# A nanobody against a MoaD family protein

An arginine projects from a surface loop of the target, a MoaD family protein from Desulfobacteraceae bacterium. Lysine, histidines and a second arginine lie nearby, beside a hydrophobic patch on the strands. The binder is a 125-residue nanobody that meets this site mainly through CDR3.

Target sequence: MKIRVKGYLTVRKAMNGQASLEIEAEELTVTELLEMLCNRYGEDLRCMIFDPETQGQSQDIKILVNGRHFRHLPEGLDSRLKDGDEVSIFPLMAGG

Starting nanobody: EVQLVESGGGLVQPGGSLRLSCAASGFTLDDFGNAWFRQAPGKEREGVSGIDGSGGSTYYADSVKGRFTISSDNAKNTVYLQMNSLRPEDTAVYYCARRLDTNIDDLDDEDALYWGKGTLVTVSS

Predicted complex (target, then binder):
């Protein structure tokens, strides 16, 4: 299974400037993908994606799967990814 | 820095028209869709209209179909909302937003990535 990951703006910077990354895995949920990225790129990315107090997904970023917010997935962040899925990670900014 | 700036709001009589503009500055957002949302006092924000990045596909909420027209000028990185036959119930703060370029068959504000500050439209005698 191949998943395409795109980080934008400050997220891209925390991914060493890499605009697009391809991940190969047999089975992967959205959360597991995010953990893999944090393990690969380190604490700067982890602090963007996960709230250190709650350990949940940070309100300071948006995570989209195939262009739609993950809440459109049957199990949200626990949903399994499919071959060819694209996961996009954007930092939120107040008014721009 | 990405910024979205709405303009064109104001006070207008029922039956009147306004044209809202949403200019993007900073990074060019190729392949992004655009949407207008509105929030009336005491109400939840609702989707009004959307347009894909190519300009070929558009969406309108039932309450505005036939009265509002969304369009884009990609060379100016600007999206427009032409509002005709305005009614008092159209009174709201209107926000533009950018979203990833996908099928526009509904408008969910959680799909929006970047928001403008809003422009007030008041329809009153």
């Amino acid at each position: 299974m191949k998943i395409r990951v795109k980080g934008y703006l400050t997220v891209r910077k925390a991914m060493n400037g890499q605009a697009s990354l391809e991940i190969e895995a047999e089975e992967l949920t959205v959360t597991e993908l995010l953990e893999m990225l944090c393990n690969r790129y380190g604490e700067d990315l982890r602090c963007m994606i996960f709230d250190p107090e709650t350990q949940g997904q940070s309100q300071d970023i948006k995570i989209l799967v195939n262009g739609r917010h993950f809440r459109h997935l049957p199990e949200g962040l626990d949903s399994r990814l499919k071959d060819g899925d694209e996961v996009s990670i954007f930092p939120l900014m107040a008014g721009g | 820095e990405v910024q979205l700036v709405e303009s064109g709001g104001g006070l207008v009589q029922p039956g009147g028209s306004l044209r809202l503009s949403c200019a993007a500055s900073g990074f060019t957002l190729d392949d992004f869709g655009n949407a207008w949302f509105r929030q009336a006092p005491g109400k939840e924000r609702e989707g009004v209209s959307g347009i894909d990045g190519s300009g070929g596909s558009t969406y309108y909420a039932d309450s505005v179909k036939g009265r509002f027209t969304i369009s884009s000028d990609n060379a100016k990185n600007t999206v427009y909302l032409q509002m005709n036959s305005l009614r008092p119930e159209d009174t709201a703060v209107y926000y533009c937003a950018r979203r990833l370029d996908t099928n526009i068959d509904d408008l969910d504000d959680e799909d929006a990535l970047y928001w403008g500050k809003g422009t007030l439209v008041t329809v009153s005698s």

All structures and outcomes here are computer predictions, and none has been confirmed by experiment. Numbering is sequential along each chain and follows no antibody scheme. Each variant is made from, and compared with, the best design so far, called the baseline. Mutations are always in the binder, and in CDR3 unless noted.

## 1. R99G and L100Y

Binder Arg99 sits near the like-charged target Arg68, while Leu100 packs against target Leu64, Gly67 and Phe90. The variant comes out behind in the prediction and cannot be placed reliably on the target. Tyrosine may be too large for the leucine's space, or glycine may loosen the loop.

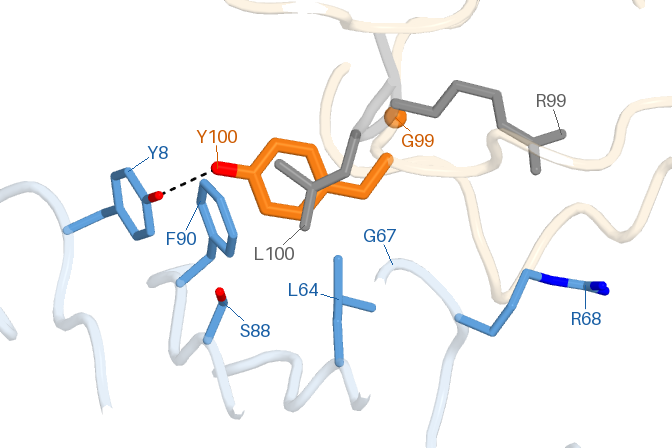
L100Y and R99G near target Leu64, Arg68 and Phe90, with old side chains in gray, new ones in orange and target residues in blue. Throughout, dashed lines are the polar contacts of just the one model drawn; the description keeps to bonds found in a majority of the models.

## 2. L113F and Y114P

Binder Leu113 rests on target Lys62, Leu64 and Phe90, and Tyr114 on target Leu9, Phe90 and Met93. The pair is expected to hurt, and its binding geometry is uncertain. A rigid ring at 113 and a backbone-restricting proline at 114 could each disturb the packing on this patch.

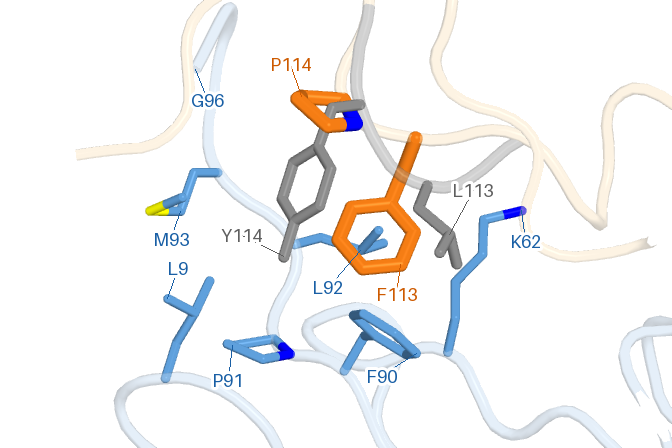
L113F and Y114P, laid onto the baseline pose, near target Lys62, Phe90 and Met93.

## 3. R99H and A112G

Binder Arg99 lies close to target Arg68, and Ala112 only grazes target Lys62. The calculation disfavors this variant and finds no dependable arrangement for it. Lost contacts explain little here, though glycine might make CDR3 too flexible.

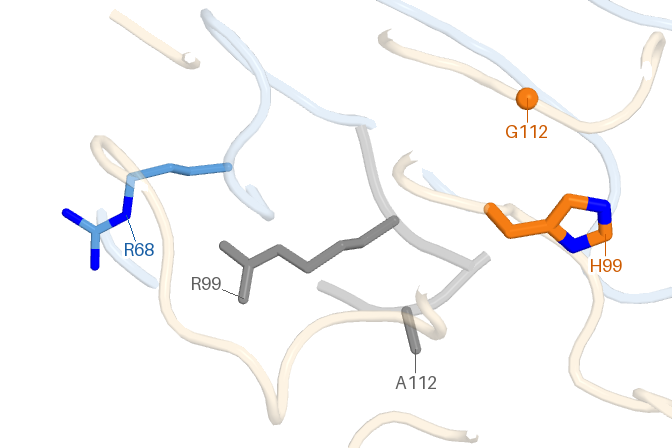
R99H and A112G with target Arg68.

## 4. R99S and D108H

Alongside the change at binder Arg99, near target Arg68, this variant replaces Asp108, which forms a salt bridge with target Arg71 and both hydrogen-bonds to and packs on target His72. It is inferior by the score, with no trustworthy pose. Histidine probably suits this basic helix less well than a small carboxylate does.

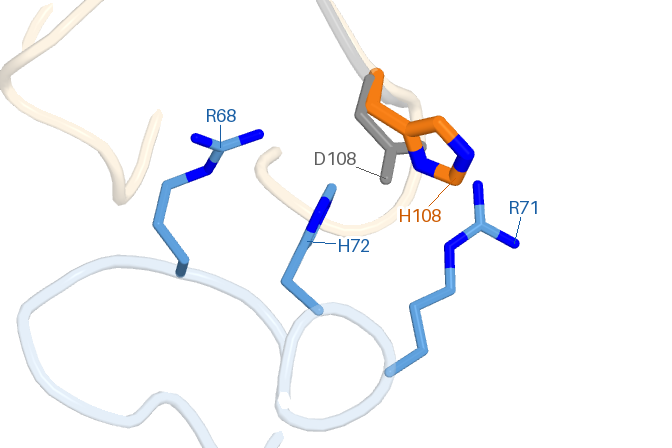
D108H, laid onto the baseline pose, beside target Arg68, Arg71 and His72.

## 5. R99G and D106E

Both binder residues neighbor target Arg68: Arg99 shares its charge, and Asp106 forms a salt bridge with it. The changes are predicted to be harmful and leave the docking unresolved. Glutamate keeps the charge but may overreach. However, R99G also appears in variant 1 and could be responsible.

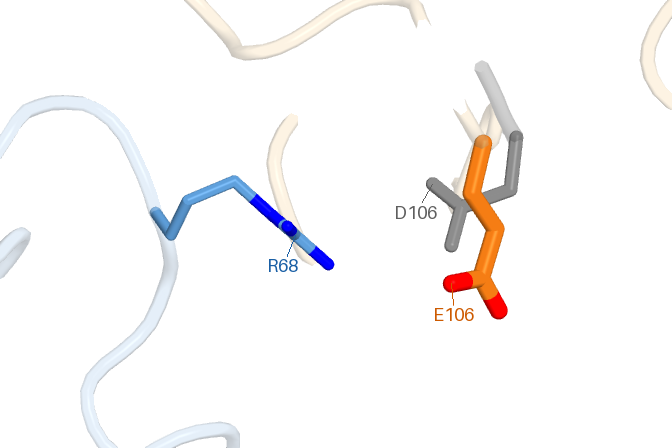
D106E beside target Arg68.

## 6. F32Y, D111Q and L113Y

Binder Phe32, in CDR1, packs on target Phe90, and Leu113 covers target Lys62, Leu64 and Phe90. Asp111 lies against target Arg68, forms a salt bridge with it and hydrogen-bonds to the backbone of target His69. The trio is expected to hurt, and no clear pose emerges. Losing the charge or bringing hydroxyls onto a hydrophobic patch could account for this.

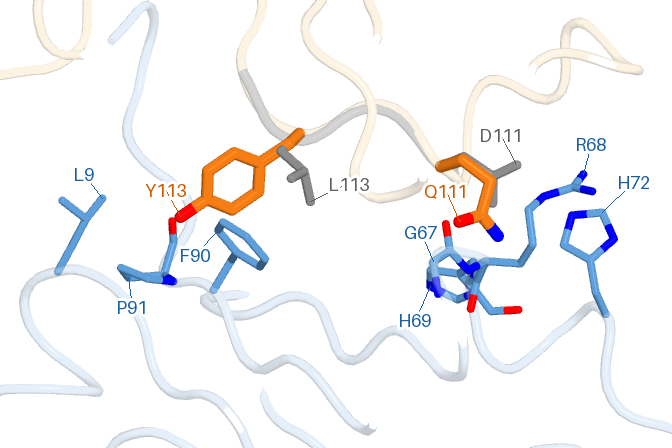
L113Y and D111Q, laid onto the baseline pose, near target Arg68, His69 and Phe90.

## 7. F32Y and L113T

Binder Phe32 in CDR1 and Leu113 both touch target Phe90, and the leucine also reaches target Lys62 and Leu64. This variant falls far behind in the prediction, without a settled position on the target. Threonine is shorter and more polar than leucine and likely covers the patch poorly, although F32Y may contribute.

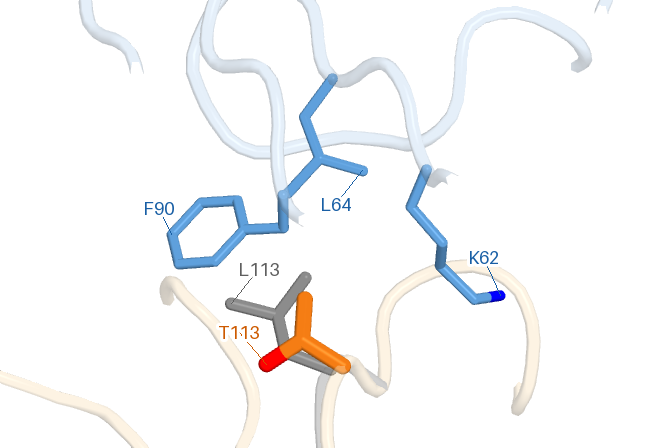
L113T, laid onto the baseline pose, with target Lys62, Leu64 and Phe90.

## 8. F32V, D106Q and L113W

These mutations replace two binder residues that pack on target Phe90, Phe32 in CDR1 and Leu113, along with Asp106, which pairs with target Arg68. The result is inferior by the score, and its contacts cannot be read reliably. Valine may be too small and tryptophan too large, while glutamine cannot form a salt bridge.

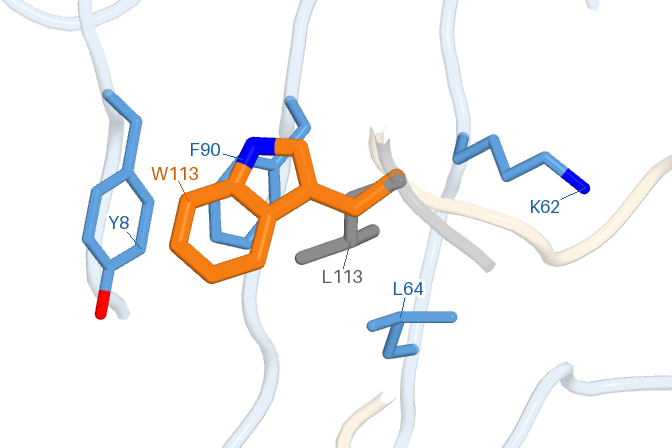
L113W, laid onto the baseline pose, among target Tyr8, Lys62, Leu64 and Phe90.

## 9. L100R, E110T and L113R

Binder Leu100 and Leu113 share target Leu64 and Phe90. Glu110 makes a salt bridge and a backbone hydrogen bond with target Lys62, and packs on target His69 and Arg71. The calculation strongly disfavors the variant and gives no credible pose. A likely cause is that two arginines replace hydrophobic packing while adding positive charge to an already basic site.

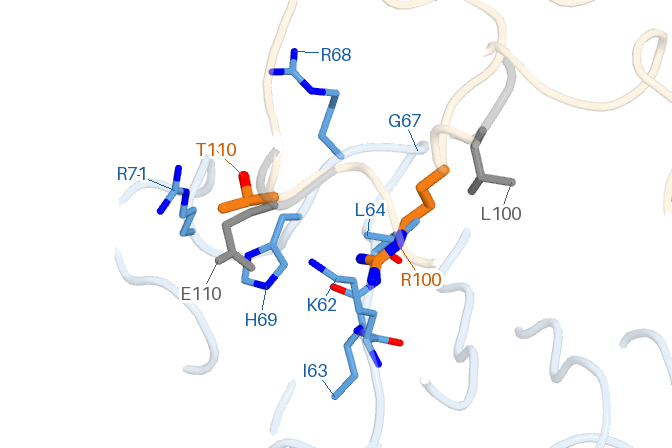
L100R and E110T, laid onto the baseline pose, near target Lys62, Leu64, His69 and Arg71.

## 10. T102I and D111G

Binder Thr102 packs on target Gly67, and Asp111 engages target Arg68 and the backbone of target His69. Together the mutations are predicted to be harmful, with the placement left in doubt. As in variant 6, the carboxylate at 111 is gone, which suggests that it matters, though neither variant isolates it.

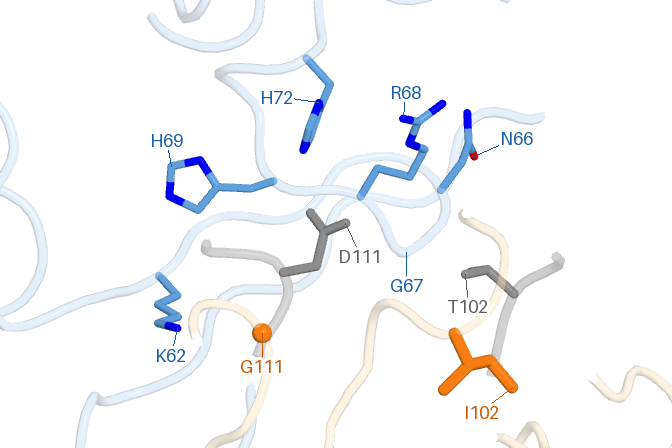
D111G and T102I near target Gly67, Arg68 and His69.

## 11. R99K and D108E

Both mutations conserve charge, at binder Arg99 near target Arg68 and at Asp108 against target Arg71 and His72. The variant comes out behind and has no well-defined pose. Lysine would retain any repulsion, and the longer glutamate may not fit where aspartate does.

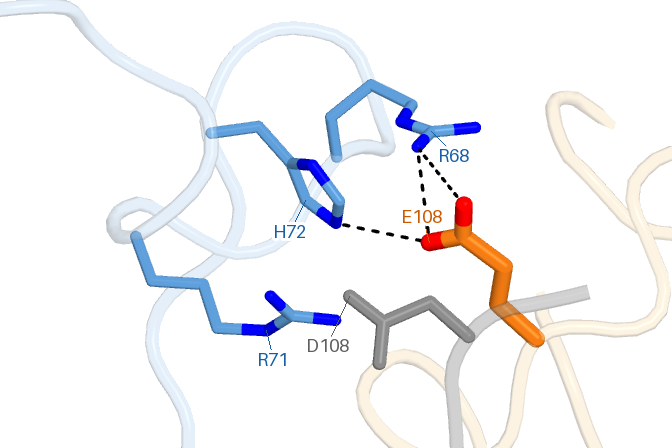
D108E beside target Arg68, Arg71 and His72.

## 12. D108P and D109N

Binder Asp108 contacts target Arg71 and His72, whereas Asp109 merely brushes target Lys62 and Arg71. This pair is expected to hurt, and the modelled complex is unreliable. It removes two negative charges near basic residues, and proline may also bend the loop. The starting design is still the baseline.

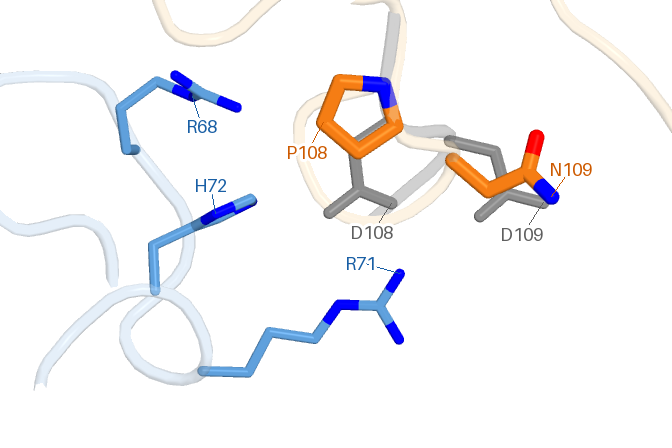
D108P and D109N, laid onto the baseline pose, near target Arg68, Arg71 and His72.

## 13. E110I and A112F

Binder Glu110 has a salt bridge and a backbone hydrogen bond to target Lys62 and packs on target His69 and Arg71. Ala112 hardly reaches that lysine. The variant is superior by the score and becomes the baseline.

Ile110 gives up the salt bridge but keeps the other contacts, and Phe112 adds a backbone hydrogen bond to target Lys62. Binder Asp111 gains a hydrogen bond to target His72, while Tyr114 loses its packing on target Leu9. The loop may be seated better against the strand, but either mutation could be the cause.

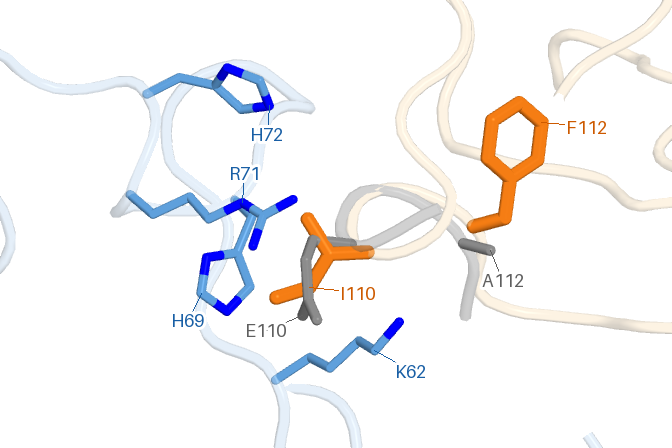
E110I and A112F with target Lys62, His69, Arg71 and His72.

## 14. D101R and Y114I

In the new baseline, binder Asp101 has no consistent target contact, and Tyr114 only skims target Phe90. The calculation favors the pair, and both mutations are carried forward.

Ile114 packs on target Phe90, while binder Leu100 stops doing so. Arg101 makes no lasting contact at this stage. A compact hydrophobic side chain may fit the ring better than tyrosine does, though an indirect effect of D101R is possible.

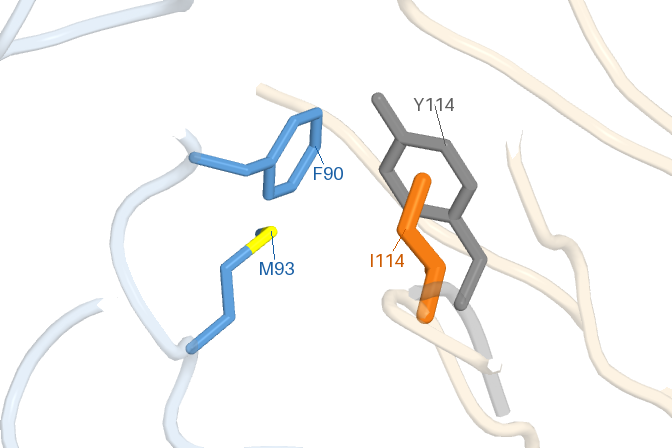
Y114I beside target Phe90 and Met93.

## 15. T102S and D108A

Binder Thr102 now lightly touches target Asn66 and Arg68, and Asp108 retains its bonds to target Arg71 and His72. The variant is predicted to be harmful, so the baseline stays.

Ser102 makes the same faint contacts as threonine, but Ala108 only grazes target Arg68 and His72. The lost salt bridge, hydrogen bond and packing at 108 are the likeliest explanation.

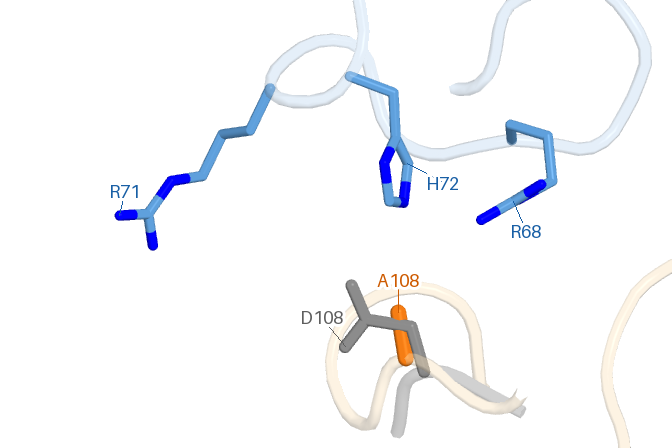
D108A near target Arg68, Arg71 and His72.

## 16. G53P, R99E and D109E

Binder Gly53, in CDR2, has no regular contact with the target. Arg99 remains near target Arg68, and Asp109 brushes target Lys62. This variant comes out ahead in the prediction and becomes the baseline.

Glu99 just reaches target Gly67, Glu109 still brushes target Lys62, and Pro53 stays clear of the interface. Charge reversal at 99 may suit the basic surroundings. Merely removing the charge does not suffice in the earlier variants, although all of those carry other mutations. Proline could also help by stiffening CDR2.

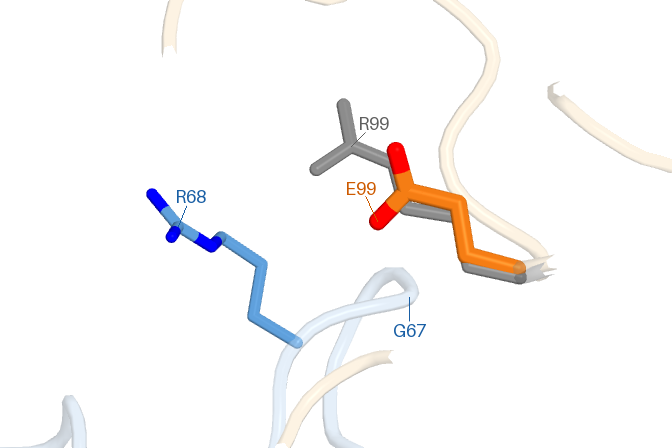
R99E near target Gly67 and Arg68.

## 17. D52S and G56S

Binder Asp52 and Gly56 lie in CDR2, and neither keeps contact with the target. The mutations are predicted to be harmless but bring no real gain, so they are not kept. Both serines also stay off the interface, which probably explains the neutral result.

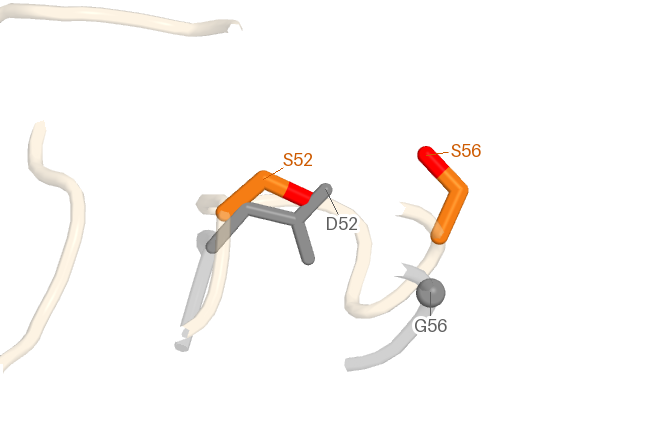
D52S and G56S, with no target residue close enough to be drawn.

## The resulting design

The best design is variant 16, which carries G53P, R99E, D101R, D109E, E110I, A112F and Y114I. It is far superior to the start by the score, and its predicted interface is moderately confident.

Final nanobody: EVQLVESGGGLVQPGGSLRLSCAASGFTLDDFGNAWFRQAPGKEREGVSGIDPSGGSTYYADSVKGRFTISSDNAKNTVYLQMNSLRPEDTAVYYCARELRTNIDDLDEIDFLIWGKGTLVTVSS

In this model, binder Leu100 packs on target Tyr8, and framework Trp115 on target Gly96. Binder Arg101 lies against target Arg68 despite their like charges. Asp108 keeps its contacts with target His72 but no longer shows the salt bridge to target Arg71.

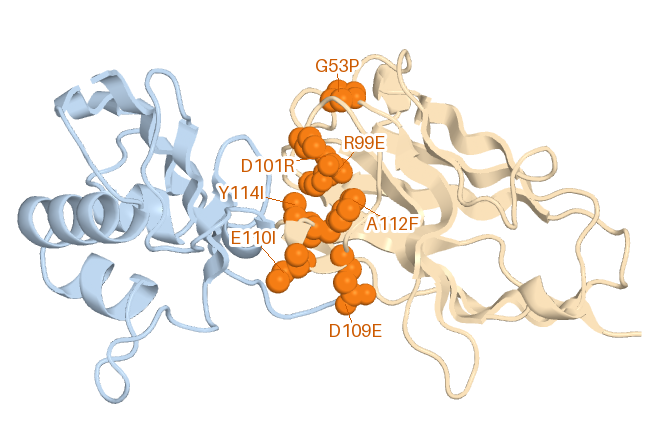
The final complex, with the target in pale blue, the binder in pale orange and side chains that differ from the start as orange spheres.

## What this target wants

The predictions favor short acidic side chains facing the basic loop and helix: binder Asp106 and Asp111 for target Arg68, and Asp108 and Asp111 for target His72. Every variant that replaces one of these falls behind, even with glutamate, though always alongside other mutations.

On the strands, they favor hydrophobic packing around target Phe90 from binder Phe32, Leu113 and Ile114, with Leu100 nearby. At target Lys62, the favored arrangement uses backbone hydrogen bonds from binder Ile110 and Phe112 and needs no salt bridge. Glutamate at binder position 99 is part of the best combination.

The calculations argue against swapping binder Leu113 for aromatic, polar or charged residues, and against tyrosine or arginine in place of Leu100. Glycine or proline introduced into CDR3 also appears only in disfavored variants.